Mutating a nanobody against 30S ribosomal protein S2

The starting design is a 113-residue nanobody modelled against the strands and loops of its target, 30S ribosomal protein S2.

Target sequence: MEAKFNRGDIVRILSNEVQPQYVGKIGRISKVYPSYSEKLGNSFVYRVNVGGKLLQGVACERDIELTNK

Starting design: QVQLVESGGGLVQPGRSLRLSCAASGYTGDIFLMAWYRQAPGKQRELVASIFDDGTTDYADSVKGRFTISRDNGKNTVYLQMNSLKPEDTAVYYCNVNTLDYWGQGTQVTVSS

Backbone model:
């Protein structure tokens, strides 16, 4: 079992319910946390930094996508 | 299975304080994020405050300067110190761990004269 994204990856933010102003912005993965739920089983969630500011909460896999821009 | 037990709610007059507690048990793994949400009648549940394992905190604008979140990692317990309470703080307060879609019964906070 391995994470889809790694620390340092450059990602685009696809969704963020708490801070929707960041949707479409480019960020960097600052930390990867293993996570478990009975519904989804084992997975990973991500802490994201945009322009030097850590976003609130964590992103799940569907909230971000890898980019090299 | 994870269990979340909120406590410390009550009926208080405006300007008074309450301290909420929530103990998390039954979770296998690291609790990297603990948070408080609230839900008033007819409204969606909203994030009030959160605290990461590294001590980073975030607050809703409506509570900044009045509420303080803290955690005791040795007991997997999160607290919310609520000062200068206002009628608009009236809600059921829920704690949350690791943004899981799992909720306890919550604790009622009512601020009324």
């Amino acid at each position: 079992m391995e994470a889809k994204f790694n620390r340092g990856d450059i990602v685009r933010i696809l969704s963020n319910e708490v801070q929707p102003q960041y949707v479409g912005k480019i960020g960097r993965i600052s930390k990867v946390y293993p996570s478990y739920s009975e519904k989804l089983g084992n997975s990973f969630v991500y802490r994201v930094n945009v322009g030097g500011k850590l976003l609130q909460g964590v992103a799940c896999e569907r909230d971000i996508e890898l980019t090299n821009k | 299975q994870v269990q979340l037990v909120e406590s410390g709610g009550g009926l208080v007059q405006p300007g008074r304080s309450l301290r909420l507690s929530c103990a998390a048990s039954g979770y296998t793994g690291d609790i990297f994020l603990m948070a408080w949400y609230r839900q008033a009648p007819g409204k969606q549940r909203e994030l009030v405050a959160s605290i990461f394992d590294d001590g980073t905190t975030d607050y809703a604008d409506s509570v900044k300067g009045r509420f303080t979140i803290s955690r005791d990692n040795g007991k997997n317990t999160v607290y919310l110190q609520m000062n200068s309470l206002k009628p608009e703080d009236t809600a059921v307060y829920y704690c949350n761990v690791n943004t899981l879609d799992y909720w306890g019964q919550g604790t009622q906070v009512t601020v009324s004269s």

Numbering is sequential along each chain, and residues are the binder's unless marked as the target's. In CDR1, Phe32 rests on target Tyr33, Val45 and Val58. In CDR2, Phe52 lies against target Tyr33, Arg47, Gly57 and Val58. Asp54 forms a salt bridge and Thr56 a hydrogen bond with target Arg47, while Asp58 meets target Gln56. Framework Leu47 touches target Val18, and Leu100 in CDR3 touches target Ser37.

All structures are predicted, and every binding verdict is computed from them, not measured. Each step modifies the best design so far and is compared with it.

1. Is Tyr27→Ile + Thr28→Ile harmful or helpful? In CDR1, Tyr27 grazes target Ser35 and Tyr36, and Thr28 has no lasting contact. Prediction: helpful, apparently, and both mutations carry forward. Ile27 makes no consistent contact, but Ile28 settles against target Tyr36, and the backbone of Asp101 hydrogen-bonds to target Lys39. Nonpolar contact with the tyrosine ring may contribute.

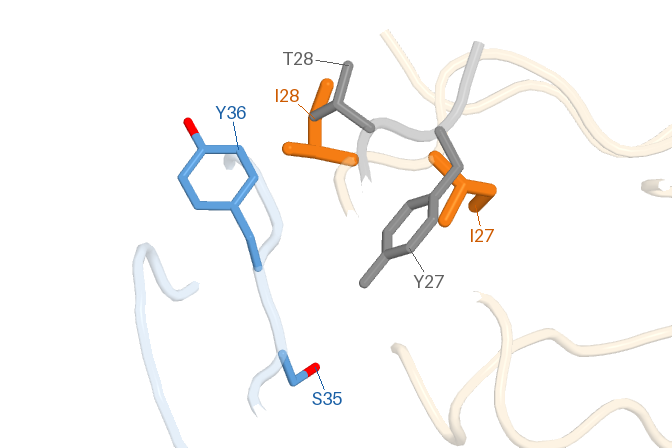
Tyr27→Ile + Thr28→Ile near target Ser35 and Tyr36, with old side chains gray, new ones orange and target residues blue. Each close-up shows one of several predicted models, with close polar atoms joined by dashes; some don't hold up in repeat predictions, and the text doesn't count them.

2. What is your call on Ile28→Val + Leu33→Ile + Asp101→Glu: keep, cut, or indifferent? Ile28 touches target Tyr36, Leu33 meets target Gly57, and Asp101 has its backbone bond to target Lys39. Prediction: indifferent; binding is about flat, so nothing is adopted. Val28 holds its contact, Ile33 loosens and Glu101 loses the bond. A new salt bridge from Asp53 to target Lys31 may offset these losses.

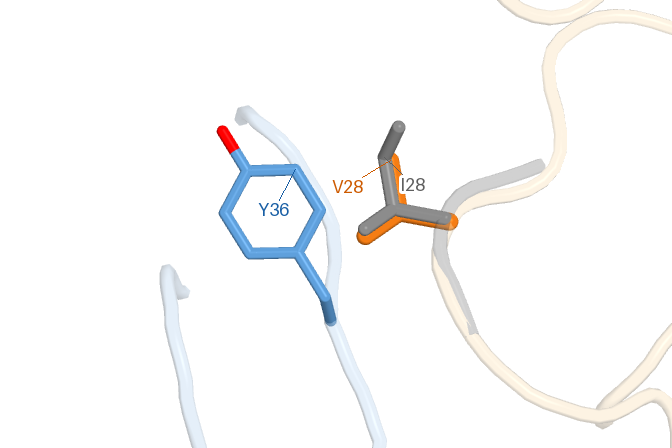
Ile28→Val beside target Tyr36.

3. Does Ile28→Val + Asp53→Glu + Asp101→Glu disrupt association with the target? Positions 28 and 101 start as before, and Asp53 in CDR2 hydrogen-bonds to target Tyr33. Prediction: no, association is promoted, and all three mutations stay. Val28 still meets target Tyr36, and Glu101 only brushes target Lys39. Glu53 keeps the hydrogen bond, lies against the tyrosine and forms a salt bridge with target Lys31. Its extra reach plausibly helps, though it is not tested alone.

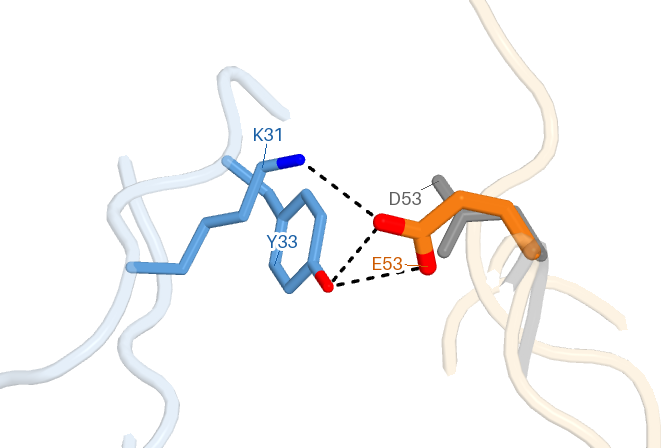
Asp53→Glu with target Lys31 and Tyr33.

4. Does Phe32→Leu + Leu100→Gly bring a gain in affinity? Phe32 covers target Tyr33, Val45 and Val58, while Leu100 now skims target Ser35, Tyr36 and Ser37. Prediction: no, affinity falls sharply. No reliable binding arrangement emerges. Leucine may cover the hydrophobic patch poorly, or glycine may make CDR3 too flexible.

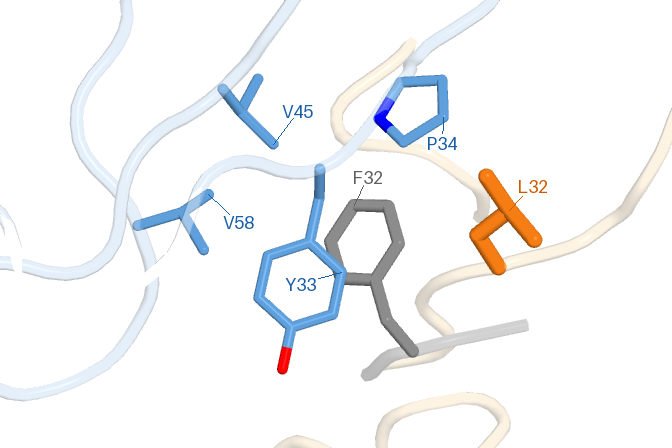
Phe32→Leu among target Tyr33, Pro34, Val45 and Val58.

5. Is Phe52→Ile + Glu53→Asp + Leu100→Thr harmful or helpful? Phe52 spans target Tyr33, Arg47, Gly57 and Val58, Glu53 engages target Lys31 and Tyr33, and Leu100 skims the strand around target Ser37. Prediction: very harmful, apparently. The binder's placement becomes uncertain. Earlier designs accommodate Asp53, so the lost ring is a likelier cause, though Thr100 could also matter.

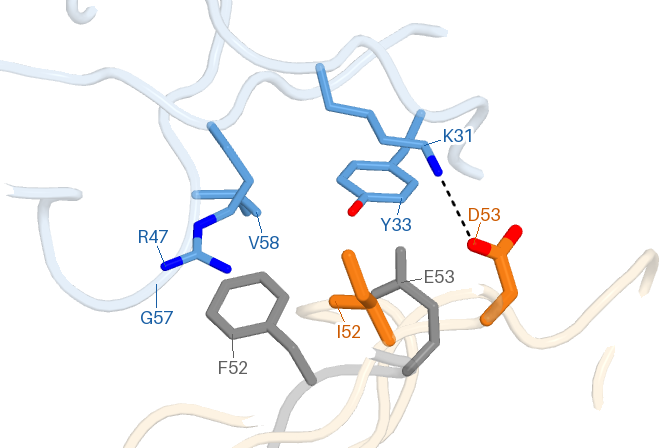
Phe52→Ile + Glu53→Asp with target Lys31, Tyr33, Arg47, Gly57 and Val58.

6. Keep, cut, or indifferent for Phe32→Tyr + Asp58→Tyr + Asn98→Asp? Phe32 occupies its hydrophobic patch, Asp58 meets target Gln56, and Asn98 in CDR3 grazes target Ser35. Prediction: cut; binding worsens greatly. Without a dependable model of the complex, the cause is unclear. A buried hydroxyl at 32, bulk at 58 or charge at 98 could each be costly.

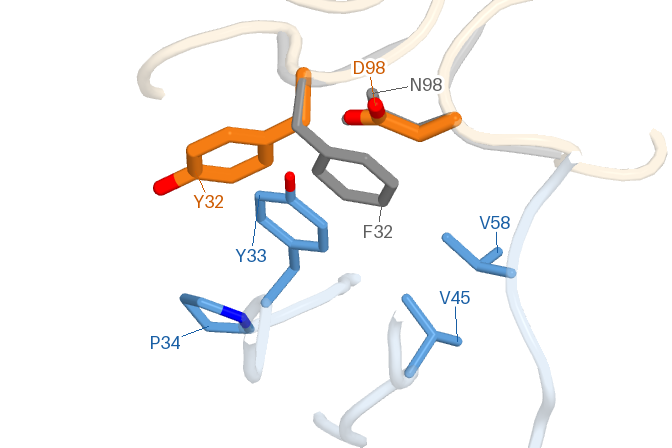
Phe32→Tyr + Asn98→Asp laid onto the earlier design's pose, with target Tyr33, Pro34, Val45 and Val58.

7. Does Phe32→Val + Thr56→Glu disrupt association? Phe32 sits on the same patch, and Thr56 hydrogen-bonds to target Arg47. Prediction: yes, severely. The nanobody finds no convincing position. Glutamate could in principle pair with arginine, but it may crowd Asp54 with like charge, and valine offers much less surface than phenylalanine.

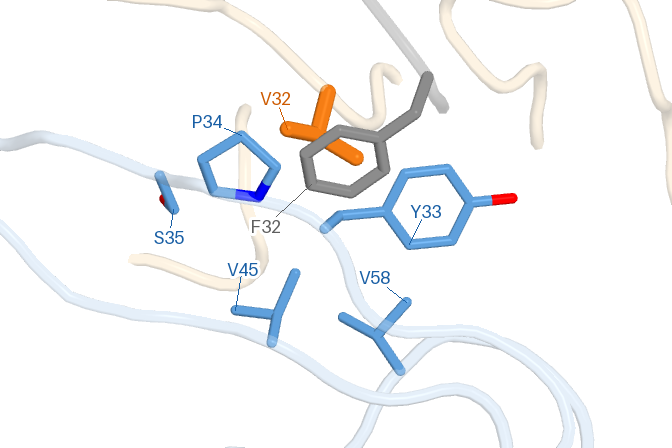
Phe32→Val near target Tyr33, Val45 and Val58.

8. Is Asn98→Ser a gain-of-affinity mutation? Asn98 has only a glancing contact with target Ser35. Prediction: no, it reduces affinity greatly. Ser98 keeps that light touch, while Val28 loses target Tyr36. These contacts hardly explain so large a drop; asparagine may support the shape of the binding loops.

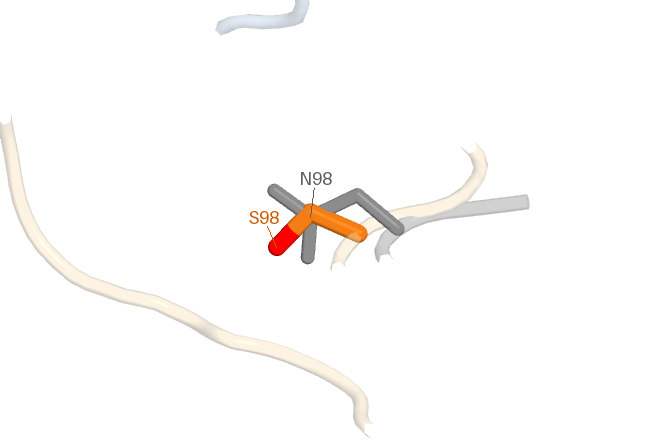
Asn98→Ser, with no target residue close enough to be drawn.

9. Is Asp54→Trp harmful or helpful? Asp54 forms a salt bridge with target Arg47. Prediction: very harmful, apparently. No trustworthy pose remains. Tryptophan cannot supply the negative charge, and its large ring may not fit beside the arginine.

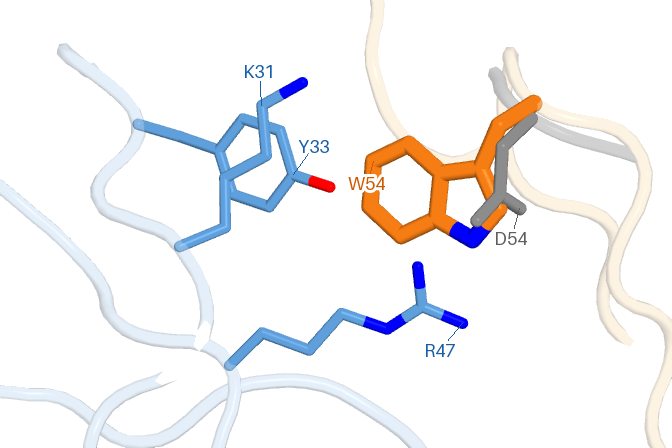
Asp54→Trp laid onto the earlier design's pose, with target Lys31, Tyr33 and Arg47.

10. What is your call on Thr56→Trp + Asp58→Thr: keep, cut, or indifferent? Thr56 bonds to target Arg47, and Asp58 lies against target Gln56. Prediction: cut; binding is much weaker. Trp56 gives up the hydrogen bond and leans on target Leu54, while Thr58 still meets target Gln56. The new hydrophobic contact seems a poor trade, although losing the charge at 58 may also count.

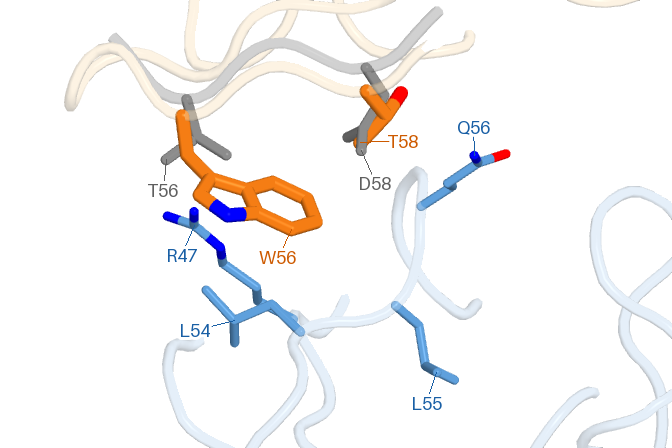
Thr56→Trp + Asp58→Thr with target Arg47, Leu54, Leu55 and Gln56.

11. Does Glu101→Tyr disrupt association? Glu101 in CDR3 just brushes target Lys39. Prediction: yes, association weakens. Tyr101 rests on target Leu40 instead. An acidic side chain may suit the neighbourhood of the lysine better, even without a salt bridge.

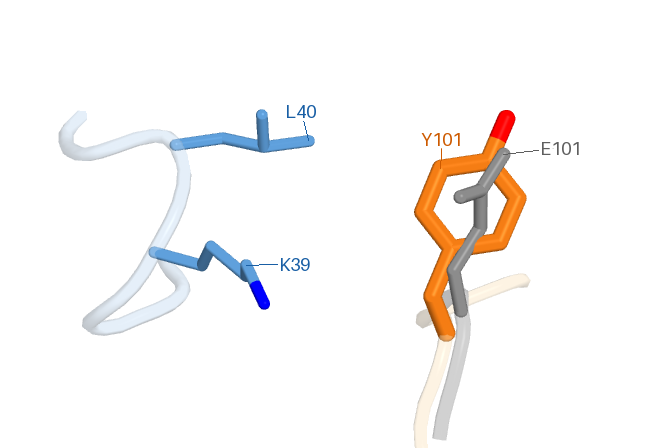
Glu101→Tyr near target Lys39 and Leu40.

12. Does Leu33→Lys + Phe52→Trp bring a gain in affinity? Leu33 grazes target Gly57, and Phe52 fits against target Tyr33, Arg47, Gly57 and Val58. Prediction: no, affinity drops steeply. The complex cannot be modelled with confidence. Tryptophan may overfill the site, or lysine may bring unwelcome positive charge to the interface.

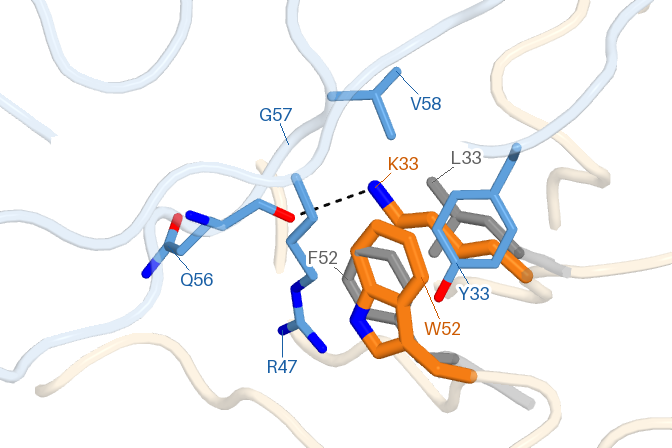
Leu33→Lys + Phe52→Trp with target Tyr33, Arg47, Gln56, Gly57 and Val58.

13. Is Thr99→Gln harmful or helpful? Thr99 in CDR3 touches target Val58. Prediction: very helpful, apparently, making this the best design so far. Gln99 lies along target Gly57 and Val58 and hydrogen-bonds to the valine's backbone, while Glu101 settles against target Lys39. The longer side chain probably lets its amide reach a backbone group that threonine cannot.

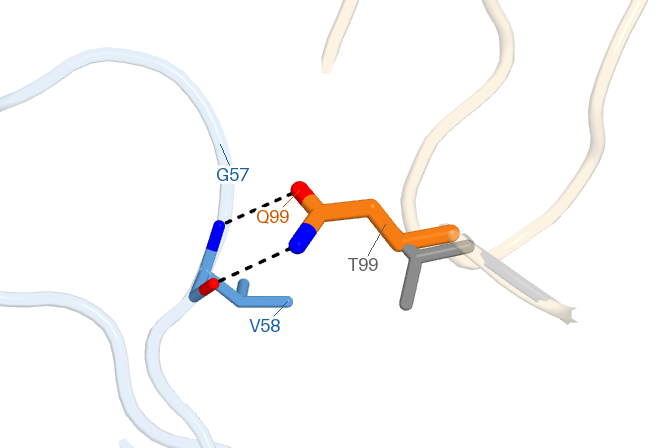
Thr99→Gln beside target Gly57 and Val58.

14. Keep, cut, or indifferent for Val28→Leu + Asp54→Asn + Glu101→Ile? The original residues contact target Tyr36, Arg47 and Lys39, respectively. Prediction: cut; binding worsens greatly. Leu28 and Ile101 keep their partners, but Asn54 only grazes target Arg47, and Thr56 loses its bond to that arginine. Tyr102 swaps packing for a hydrogen bond at target Ser37. Removing acidic groups near positive target residues is a likely cause, consistent with steps 9 and 11.

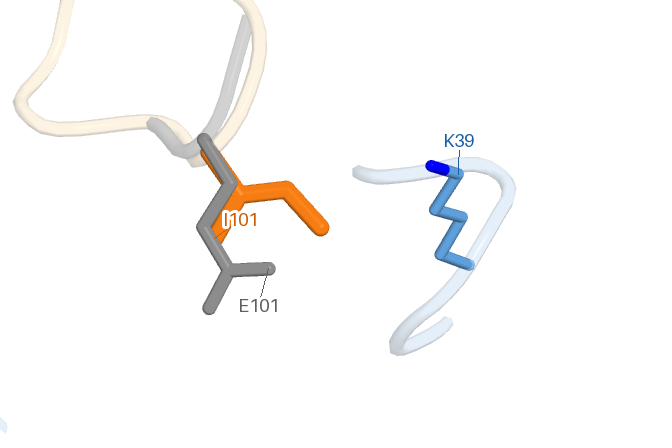
Glu101→Ile beside target Lys39.

15. Does Glu53→Pro + Tyr102→Phe disrupt association? Glu53 engages target Lys31 and Tyr33, while Tyr102 in CDR3 rests on target Ser37 and hydrogen-bonds to the backbone of target Glu38. Prediction: yes, strongly. Pro53 has no lasting contact, Phe102 only skims target Ser37, and Glu101 leaves target Lys39. Phe32 gains contact with target Ser35, which presumably cannot make up for the missing carboxylate and hydroxyl.

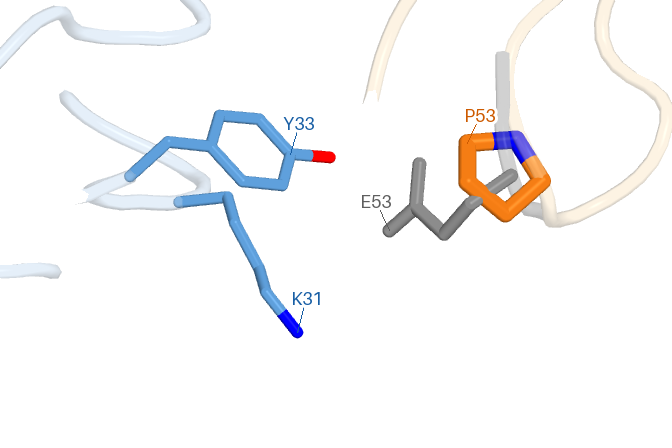
Glu53→Pro with target Lys31 and Tyr33.

16. Does Val28→Pro + Phe32→Met + Asp58→Asn bring a gain in affinity? Val28 meets target Tyr36, Phe32 covers target Tyr33, Val45 and Val58, and Asp58 touches target Gln56. Prediction: no, affinity is greatly reduced. No credible binding mode appears. Flexible methionine may substitute poorly for a flat ring, but proline in CDR1 or the lost charge could share the blame.

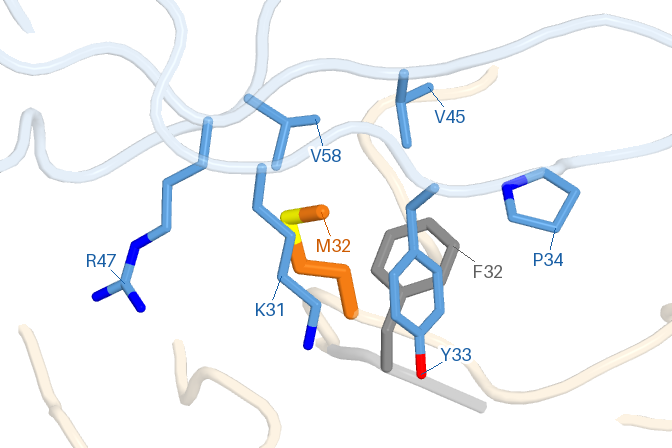
Phe32→Met among target Tyr33, Val45, Arg47 and Val58.

The best design overall comes from step 13 and carries Tyr27→Ile + Thr28→Val + Asp53→Glu + Thr99→Gln + Asp101→Glu. It is predicted to bind far better than the start, with a confidently modelled interface.

Final design: QVQLVESGGGLVQPGRSLRLSCAASGIVGDIFLMAWYRQAPGKQRELVASIFEDGTTDYADSVKGRFTISRDNGKNTVYLQMNSLKPEDTAVYYCNVNQLEYWGQGTQVTVSS

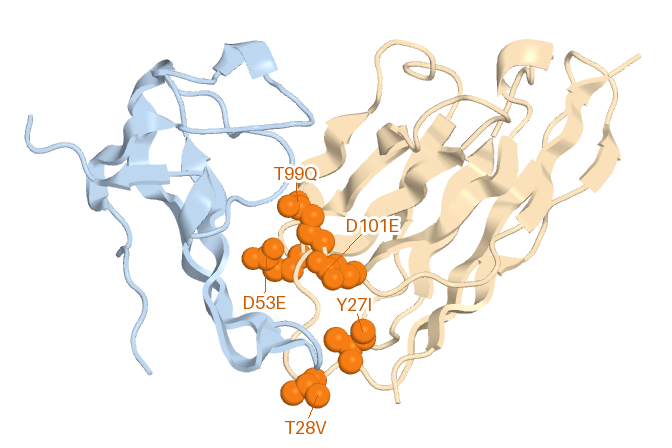
The final complex, with the target pale blue, the binder pale orange and side chains that differ from the start as orange spheres.

For this target, the predictions favor an aromatic core with polar contacts around it. Phe32 and Phe52 cover the surface around target Tyr33 and Val58. Every variant replacing either fares much worse, though always with other mutations present. Acidic Glu53 and Asp54 pair with target Lys31 and Arg47, supported by the hydroxyl of Thr56, while Asp58 meets target Gln56.

In CDR3, Gln99 gives the clearest predicted gain, its long polar side chain reaching the backbone of target Val58. Glu101 suits target Lys39, and Tyr102 bonds to the backbone of target Glu38. In CDR1, a branched nonpolar residue at 28 fits against target Tyr36.

The predictions argue against replacing the central phenylalanines, removing acids near the target's positive charges, or putting bulky rings at 54, 56 or 101. They also favor keeping Asn98, which seems to matter despite hardly touching the target.